# A helical minibinder against a Dickeya oryzae GAF domain protein

The starting design is a 90-residue minibinder that lays its second helix across a largely helical surface of a GAF domain-containing protein from Dickeya oryzae.

Target sequence: MSEHGGLSTSESHTDRGNRPTLSLSLEWVFNLTNQHDEAGLCDWLLTTLHLDWQPQGSVLGLVDSTGRQLVCQGFIENNPVTLELDVDDFNHPLSYVLHKNQARFWASLQGGARVGNPAFHHMLSAMSTVCGLYAIPLLSDGGKVLGTLALLDRPDRLREWHRRRDCERLAQVFCRQLSLLRELSCR

Starting design: SELEELKKILKKLRRLLKIAQKIKRRLDKEGASEEARLRIENLVDILEILVDMYKDRIEDAEEELEEERNGGGNGDGDDDDFDFSFWRRR

A model of the two together, with the target as the first chain:
């Protein structure tokens, strides 16, 4: 079975047309269900996004045990990033989406977005191109907010990913597995 | 074709979902361990998500084929603005 991300030519958008793909398969489901701890599951998610969708940036934030911080990890282009955010900082897109319980888009992070938060500015300073932000809340079955997943890329790619609902489905699968792992760890 | 392959995958996923649901019912009836029941319930839920995803992919493929037959020249309705959108609920 051929790899998606690493096999792309330098003209990958031309070879794949204008449709992003999400490589969710039986092998994918097997790998997901074999993630035995939270760290492995988070690495799986970020790797899957990186290899299959190749966003300019991806950030996964999970609410910590105190409920006060959103602990974030991910990549901006090829550079790993880590940061911690106050869950009550409504000026930061990741914290805002956490409280709105709704996916959101910001079309321009440099032209009019309210992204004055220093931690978010750090993310922006690593970008080489103008990008938008698409952020999705991560929810358990009971509606408990687990965190936020964010993608940074050109607005037209983000709009298409939203239209196809592939990010929504990936987030749902991730949250189901995360909730399972947390339930099992309480035993 | 892409559409035919997507439909074949969806059919396999639906078959797997039915098998998982049968296993879940058996485990519930037999009083299997809580861990086993949690794992099978998780698998059922994930398969349901995958079924929905492939239904969406099939819908998109069918829409793309219809757009090709319509000439694809209806670009004047394209929205260059990237606005704030809410999470879509089903």
């Amino acid at each position: 079975m051929s790899e998606h991300g690493g096999l792309s030519t330098s003209e990958s958008h031309t070879d794949r047309g204008n449709r992003p793909t999400l490589s969710l398969s039986l092998e994918w489901v097997f790998n997901l269900t074999n993630q035995h701890d939270e760290a492995g599951l988070c690495d799986w998610l970020l790797t899957t996004l990186h290899l299959d969708w190749q966003p300019q940036g991806s950030v996964l934030g999970l609410v910590d045990s105190t409920g006060r911080q959103l602990v974030c990890q991910g990549f901006i282009e090829n550079n790993p990033v880590t940061l911690e955010l106050d869950v009550d900082d409504f000026n930061h897109p990741l914290s805002y989406v956490l409280h709105k319980n709704q996916a959101r888009f910001w079309a321009s992070l440099q032209g009019g977005a309210r992204v004055g938060n220093p931690a978010f500015h750090h993310m922006l300073s690593a970008m080489s191109t103008v990008c938008g932000l698409y952020a999705i809340p991560l929810l358990s079955d009971g509606g408990k907010v687990l965190g936020t997943l964010a993608l940074l890329d050109r607005p037209d790619r983000l709009r298409e990913w939203h239209r196809r609902r592939d990010c929504e489905r990936l987030a749902q699968v991730f949250c189901r597995q995360l909730s399972l792992l947390r339930e099992l760890s309480c035993r | 074709s892409e559409l035919e392959e997507l439909k074949k995958i969806l059919k396999k996923l639906r078959r797997l979902l039915k098998i998982a649901q049968k296993i879940k019912r058996r485990l519930d009836k037999e009083g299997a361990s809580e861990e086993a029941r949690l794992r099978i319930e998780n698998l059922v839920d994930i398969l349901e998500i995958l079924v929905d995803m492939y239904k969406d992919r099939i819908e998109d493929a069918e829409e793309e084929l219809e757009e090709e037959r319509n000439g694809g020249g209806n670009g004047d309705g394209d929205d260059d603005d990237f606005d704030f959108s809410f999470w879509r609920r089903r």

In the middle of that helix, binder Ile46, Ile49 and Leu50 meet a hydrophobic patch that includes target Leu24, Val29 and Val173. Toward one end, binder Glu34 pairs with target Arg187. Toward the other, binder Asp56 and Asp60 face a cluster of target arginines at 163, 164, 165 and 169.

All structures and binding outcomes here are computed predictions, not measurements. Each round tests one or more swaps in the binder against the template, the best design so far.

## The rim and the hydrophobic patch

Q: Round 1. True or false: the E5R variant is predicted to bind less tightly than the template.

A: False; predicted binding is roughly equal. Binder Glu5, in the first helix, has no stable partner, and Arg5 only grazes target Thr21. The template stays.

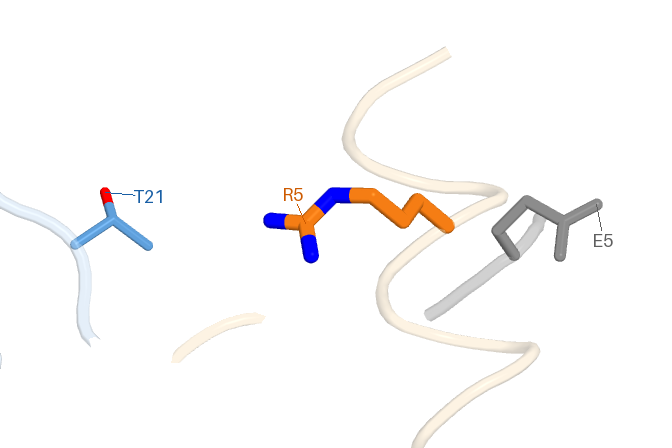
E5R beside target Thr21, with the old side chain gray, the new one orange and target residues blue. These views use one predicted model apiece and draw its polar contacts as dashes; the description keeps to bonds found in a majority of the models.

Q: Round 2. Give me a call on L50I, F86H and W87K: keep, cut, or indifferent?

A: Indifferent; modelled binding is flat, so none is adopted. Binder Ile50 retains the leucine's contact with target Val29 but loses Leu24. In the binder's tail, His86 stays free and Lys87 just reaches target His162.

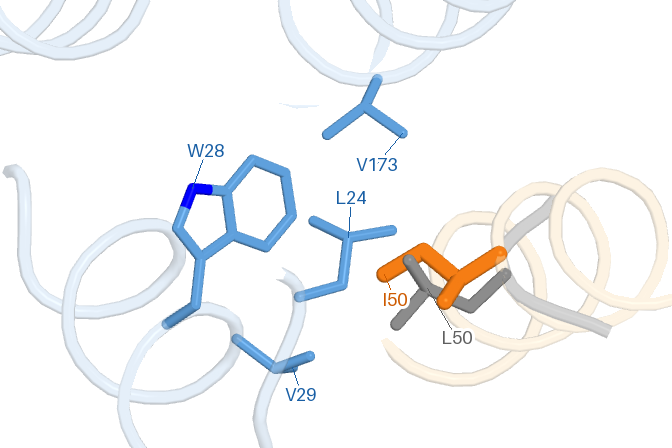
L50I with target Leu24, Trp28, Val29 and Val173.

Q: Round 3. Hypothetically, would E2R, L50M and E59R make binding worse or better?

A: Neither, by prediction. Binder Met50 trades target Leu24 for Trp28 while holding Val29, and positions 2 and 59 remain off the interface. Position 50 seems to accept several hydrophobic shapes.

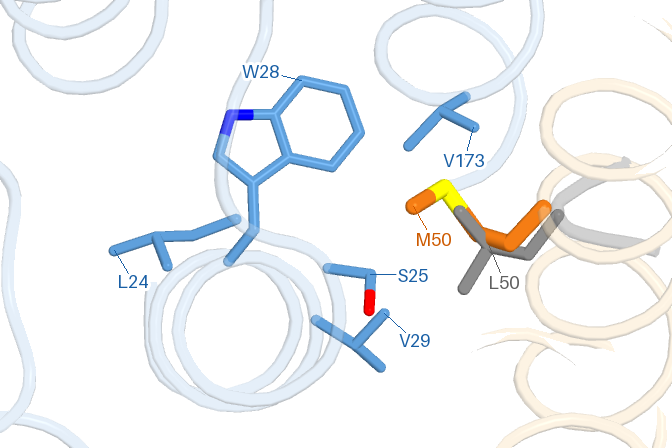
L50M with target Leu24, Trp28 and Val29.

## The start of the second helix

Q: Round 4. For E34D, which way does predicted binding move?

A: There is no directional change. Binder Asp34 keeps the salt bridge to target Arg187, losing both the packing against it and the closeness to like-charged target Glu183. These effects may cancel.

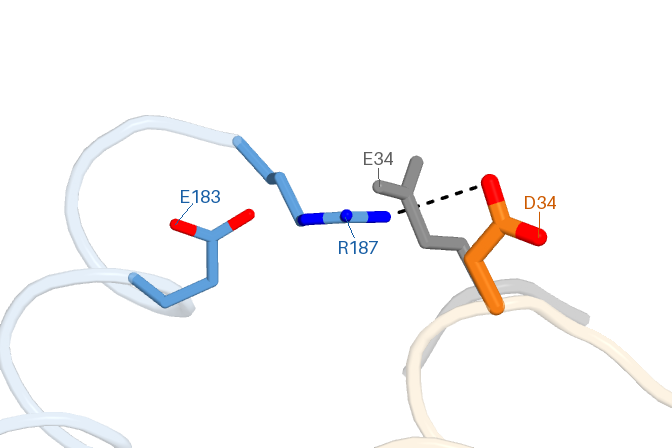
E34D with target Glu183 and Arg187.

Q: Round 5. Weaker or stronger: the binder with E35T?

A: Neither, as computed. Binder Thr35 rests against target Leu184, as the glutamate does. The binder shifts and picks up contacts elsewhere to no net benefit, so the starting design remains the template.

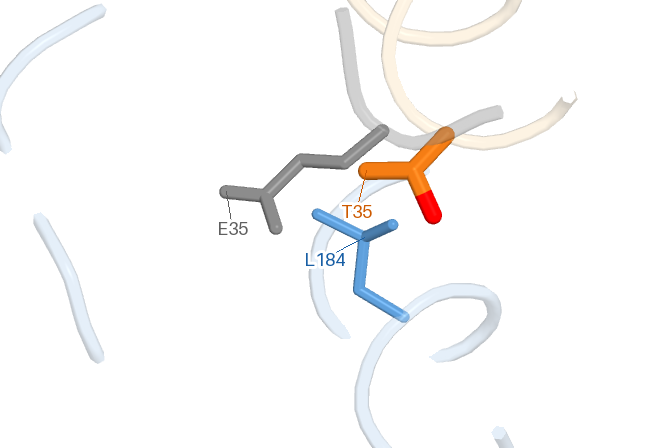
E35T with target Leu184.

## Around the arginine cluster and the tail

Q: Round 6. True or false: the variant with M53R, E63T and F86L is predicted to bind less tightly than the template.

A: True, predicted binding is weaker, and the swaps are dropped. Binder Met53 lies against target Arg169. Arg53 keeps that contact and adds target Leu22, Leu24 and a salt bridge to Asp166, while the other swapped sites stay unengaged. The added contacts do not explain the loss. A long cation may sit poorly among the target's arginines, but M53R is not tested alone.

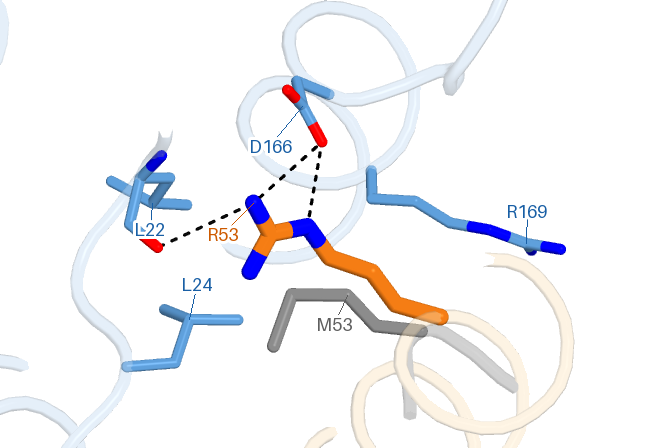
M53R with target Leu22, Leu24, Asp166 and Arg169.

Q: Round 7. Keep, cut, or indifferent: E64D, F82L and F84M?

A: Indifferent; computed binding is flat. None of these sites has a stable contact beforehand. Binder Asp64 now pairs with target Arg164 and Leu82 meets target Phe105, while Met84 stays free. Such outlying contacts appear to add little.

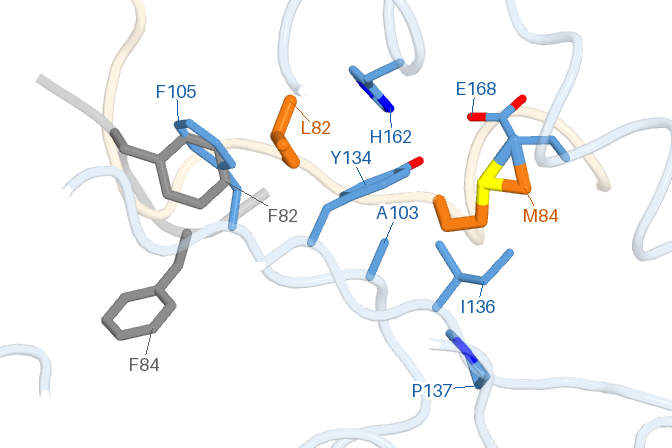
F82L and F84M near target Phe105, Tyr134 and His162, with the old binder overlaid on the new pose.

Q: Round 8. Would M53H make this binder worse or better?

A: Better, by prediction, and it becomes the template. Binder His53 preserves the contact with target Arg169, adds Leu24 and Asp166, and hydrogen bonds to that aspartate. A compact, mostly neutral ring plausibly satisfies the carboxylate without bringing more positive charge to the cluster. The binder also resettles, bringing its Glu64 to target Arg163 and its Phe82 to target Tyr134.

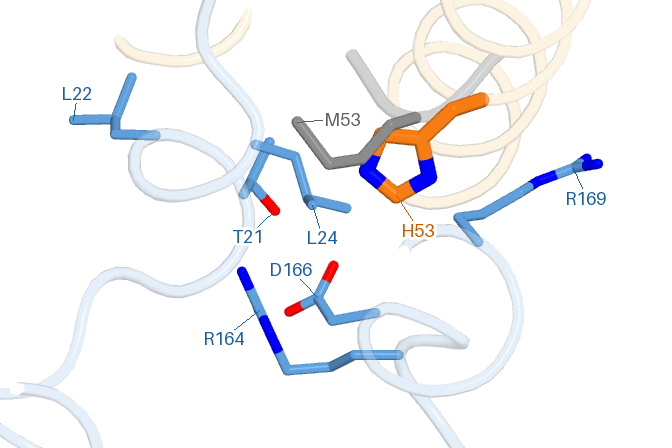
M53H with target Leu24, Asp166 and Arg169.

## The middle of the second helix

Q: Round 9. For I9L, I46E and F86M together, what is the direction of any change in binding?

A: Sharply downward: predicted binding deteriorates, and the binder can no longer be placed reliably. In the template, binder Ile46 nestles against target Val173 and Arg176, whereas Ile9 has no stable contact and Phe86 only brushes the target. Burying a charge at 46 is the likeliest cause, though the swaps are not separated.

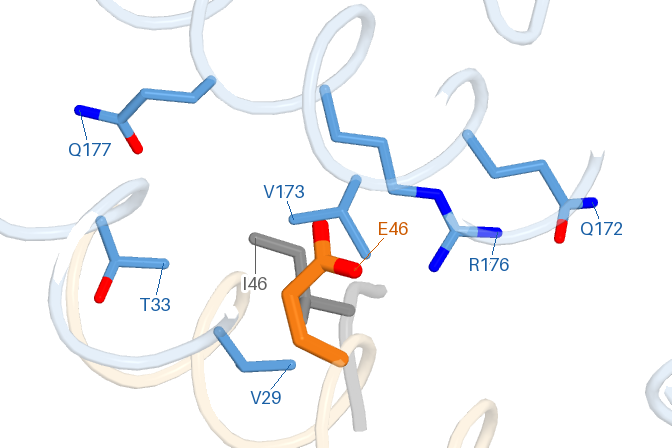
I46E with target Val29, Val173 and Arg176.

Q: Round 10. Weaker or stronger: the binder with Y54S?

A: Neither, in the model. Binder Tyr54 only skims target Leu22, Leu24 and Ser25, and serine keeps a faint touch on Leu24. The ring seems dispensable, though the template retains it.

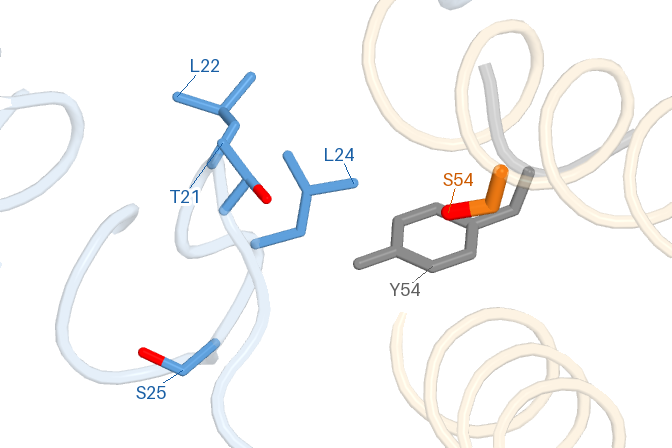
Y54S with target Leu22, Leu24 and Ser25.

Q: Round 11. True or false: the variant with K12R, L50V and R57N is predicted to bind less tightly than the template.

A: False; it is predicted to bind more tightly, and all three swaps join the template. Binder Arg57 presses against like-charged target Arg164, whereas Asn57 hydrogen bonds to that residue's backbone. Binder Val50 meets target Leu24 and Val29, where the leucine by now holds only Val29. Binder position 12, previously free, grazes target Leu26. Relief of repulsion is a plausible reason, but no single swap can take the credit.

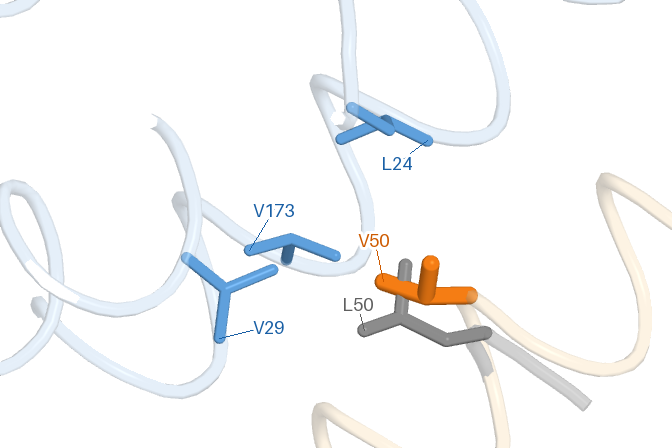
L50V with target Leu24, Val29 and Val173.

Q: Round 12. Give me a call on I46R: keep, cut, or indifferent?

A: Cut; predicted binding worsens greatly. Binder Ile46 fits against target Val173 and Arg176, but with arginine no trustworthy arrangement emerges. This swap stands alone, so position 46 is responsible. Together with round 9, it suggests a site that needs a hydrophobic side chain and rejects either charge.

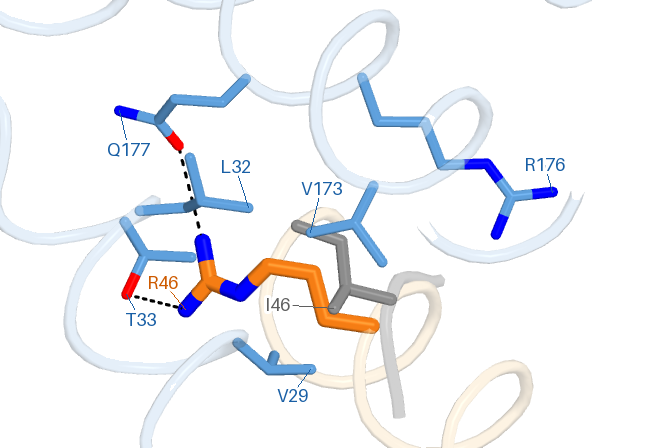
I46R with target Val29, Leu32, Val173 and Arg176.

## The flanks and the tail

Q: Round 13. Hypothetically, would E2L, L43Y and W87Q make binding worse or better?

A: Neither better nor worse, as modelled. Binder Tyr43 firms up a light contact with target Thr33, and Leu2 edges up to target Pro20. Binder Gln87 gives up the tryptophan's packing with target Trp106 and Phe120. Gains and losses may balance, or all may be minor.

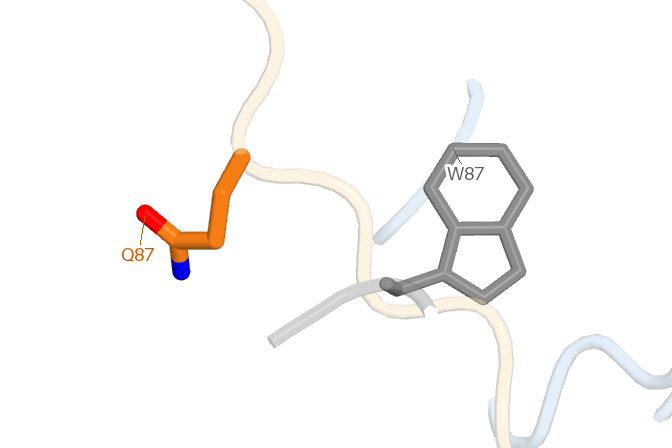
W87Q, with the old binder overlaid on the new pose and no target residue near enough to draw.

Q: Round 14. For R39Q, N57E and F84L, which way does binding move?

A: Downward: predicted binding deteriorates severely. Binder Glu57 loses the backbone hydrogen bond to target Arg164 and, despite a new salt bridge to target Arg19, sits near like-charged Asp166. Binder Gln39 loosens the contact with target Leu184, and position 84 still only brushes target Phe105. Repulsion at 57 and lost packing at 39 could both contribute.

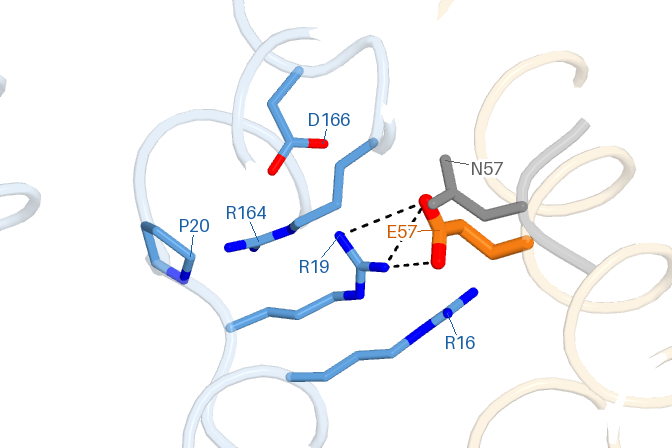
N57E with target Arg19, Arg164 and Asp166.

Q: Round 15. Weaker or stronger: the binder with D45N, Y54I and D56F?

A: Neither, by prediction. Binder Asn45 stays against target Arg176 without the salt bridge, and Ile54 loses the tyrosine's faint contacts. Binder Phe56 exchanges a salt bridge with target Arg169 for packing that covers Arg164 as well as Arg165. Aromatic rings can pair well with arginine, which may offset the lost charges.

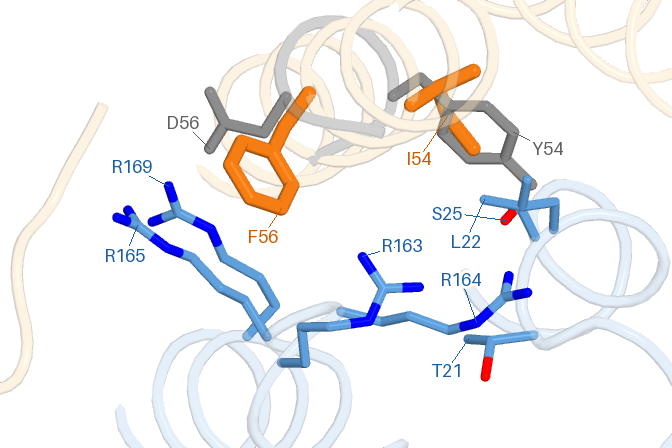
D56F and Y54I with target Ser25, Arg164, Arg165 and Arg169.

Q: Round 16. True or false: the D79L variant is predicted to bind less tightly than the template.

A: False; expected binding is roughly equal, and the template stays. In the binder's third helix, Asp79 hardly reaches target Arg159, while Leu79 settles against target Phe105, Arg159 and His162. The contacts do not explain why this brings no gain.

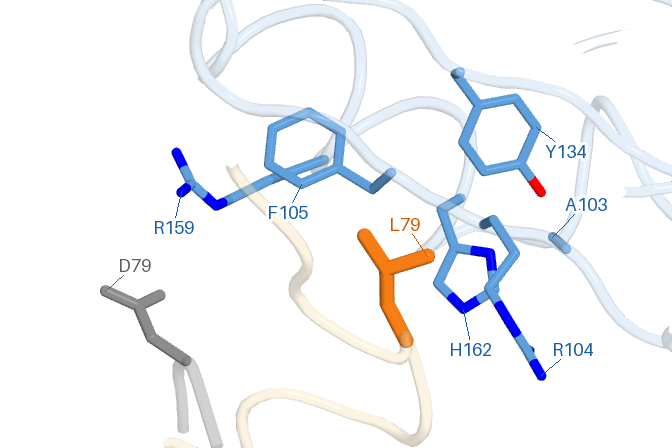
D79L near target Phe105, Arg159 and His162, with the old binder overlaid on the new pose.

## The whole interface

The best design carries K12R, L50V, M53H and R57N. It is predicted to bind better than the start, with a confidently modelled interface.

Final design: SELEELKKILKRLRRLLKIAQKIKRRLDKEGASEEARLRIENLVDILEIVVDHYKDNIEDAEEELEEERNGGGNGDGDDDDFDFSFWRRR

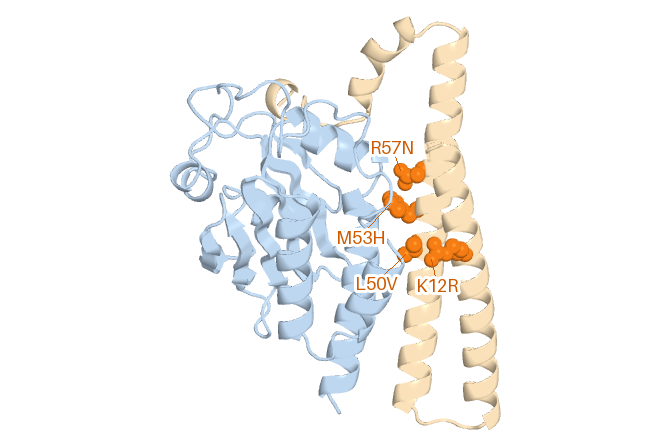
The final complex, with the target pale blue, the binder pale orange and the changed side chains as orange spheres.

The predictions favor a helix with a hydrophobic center: isoleucine at binder position 46 against target Val173, and a nonpolar side chain of less exacting shape at 50 against target Val29. Binder Leu38, Asn42 and Ile49 also line the interface, but are never varied. Beside target Asp166 and the arginine cluster, histidine at 53 has the clearest support, and neutral asparagine at 57 belongs to a favored combination.

Acidic binder residues at 34, 45, 56, 60 and 64 pair with target arginines, although those at 45 and 56 can be replaced together at little predicted cost. Extra contacts from the tail bring no clear gain. Above all, the predictions argue against charge at 46. Less certainly, because those swaps come in groups, they disfavor arginine at 53 and either charge at 57.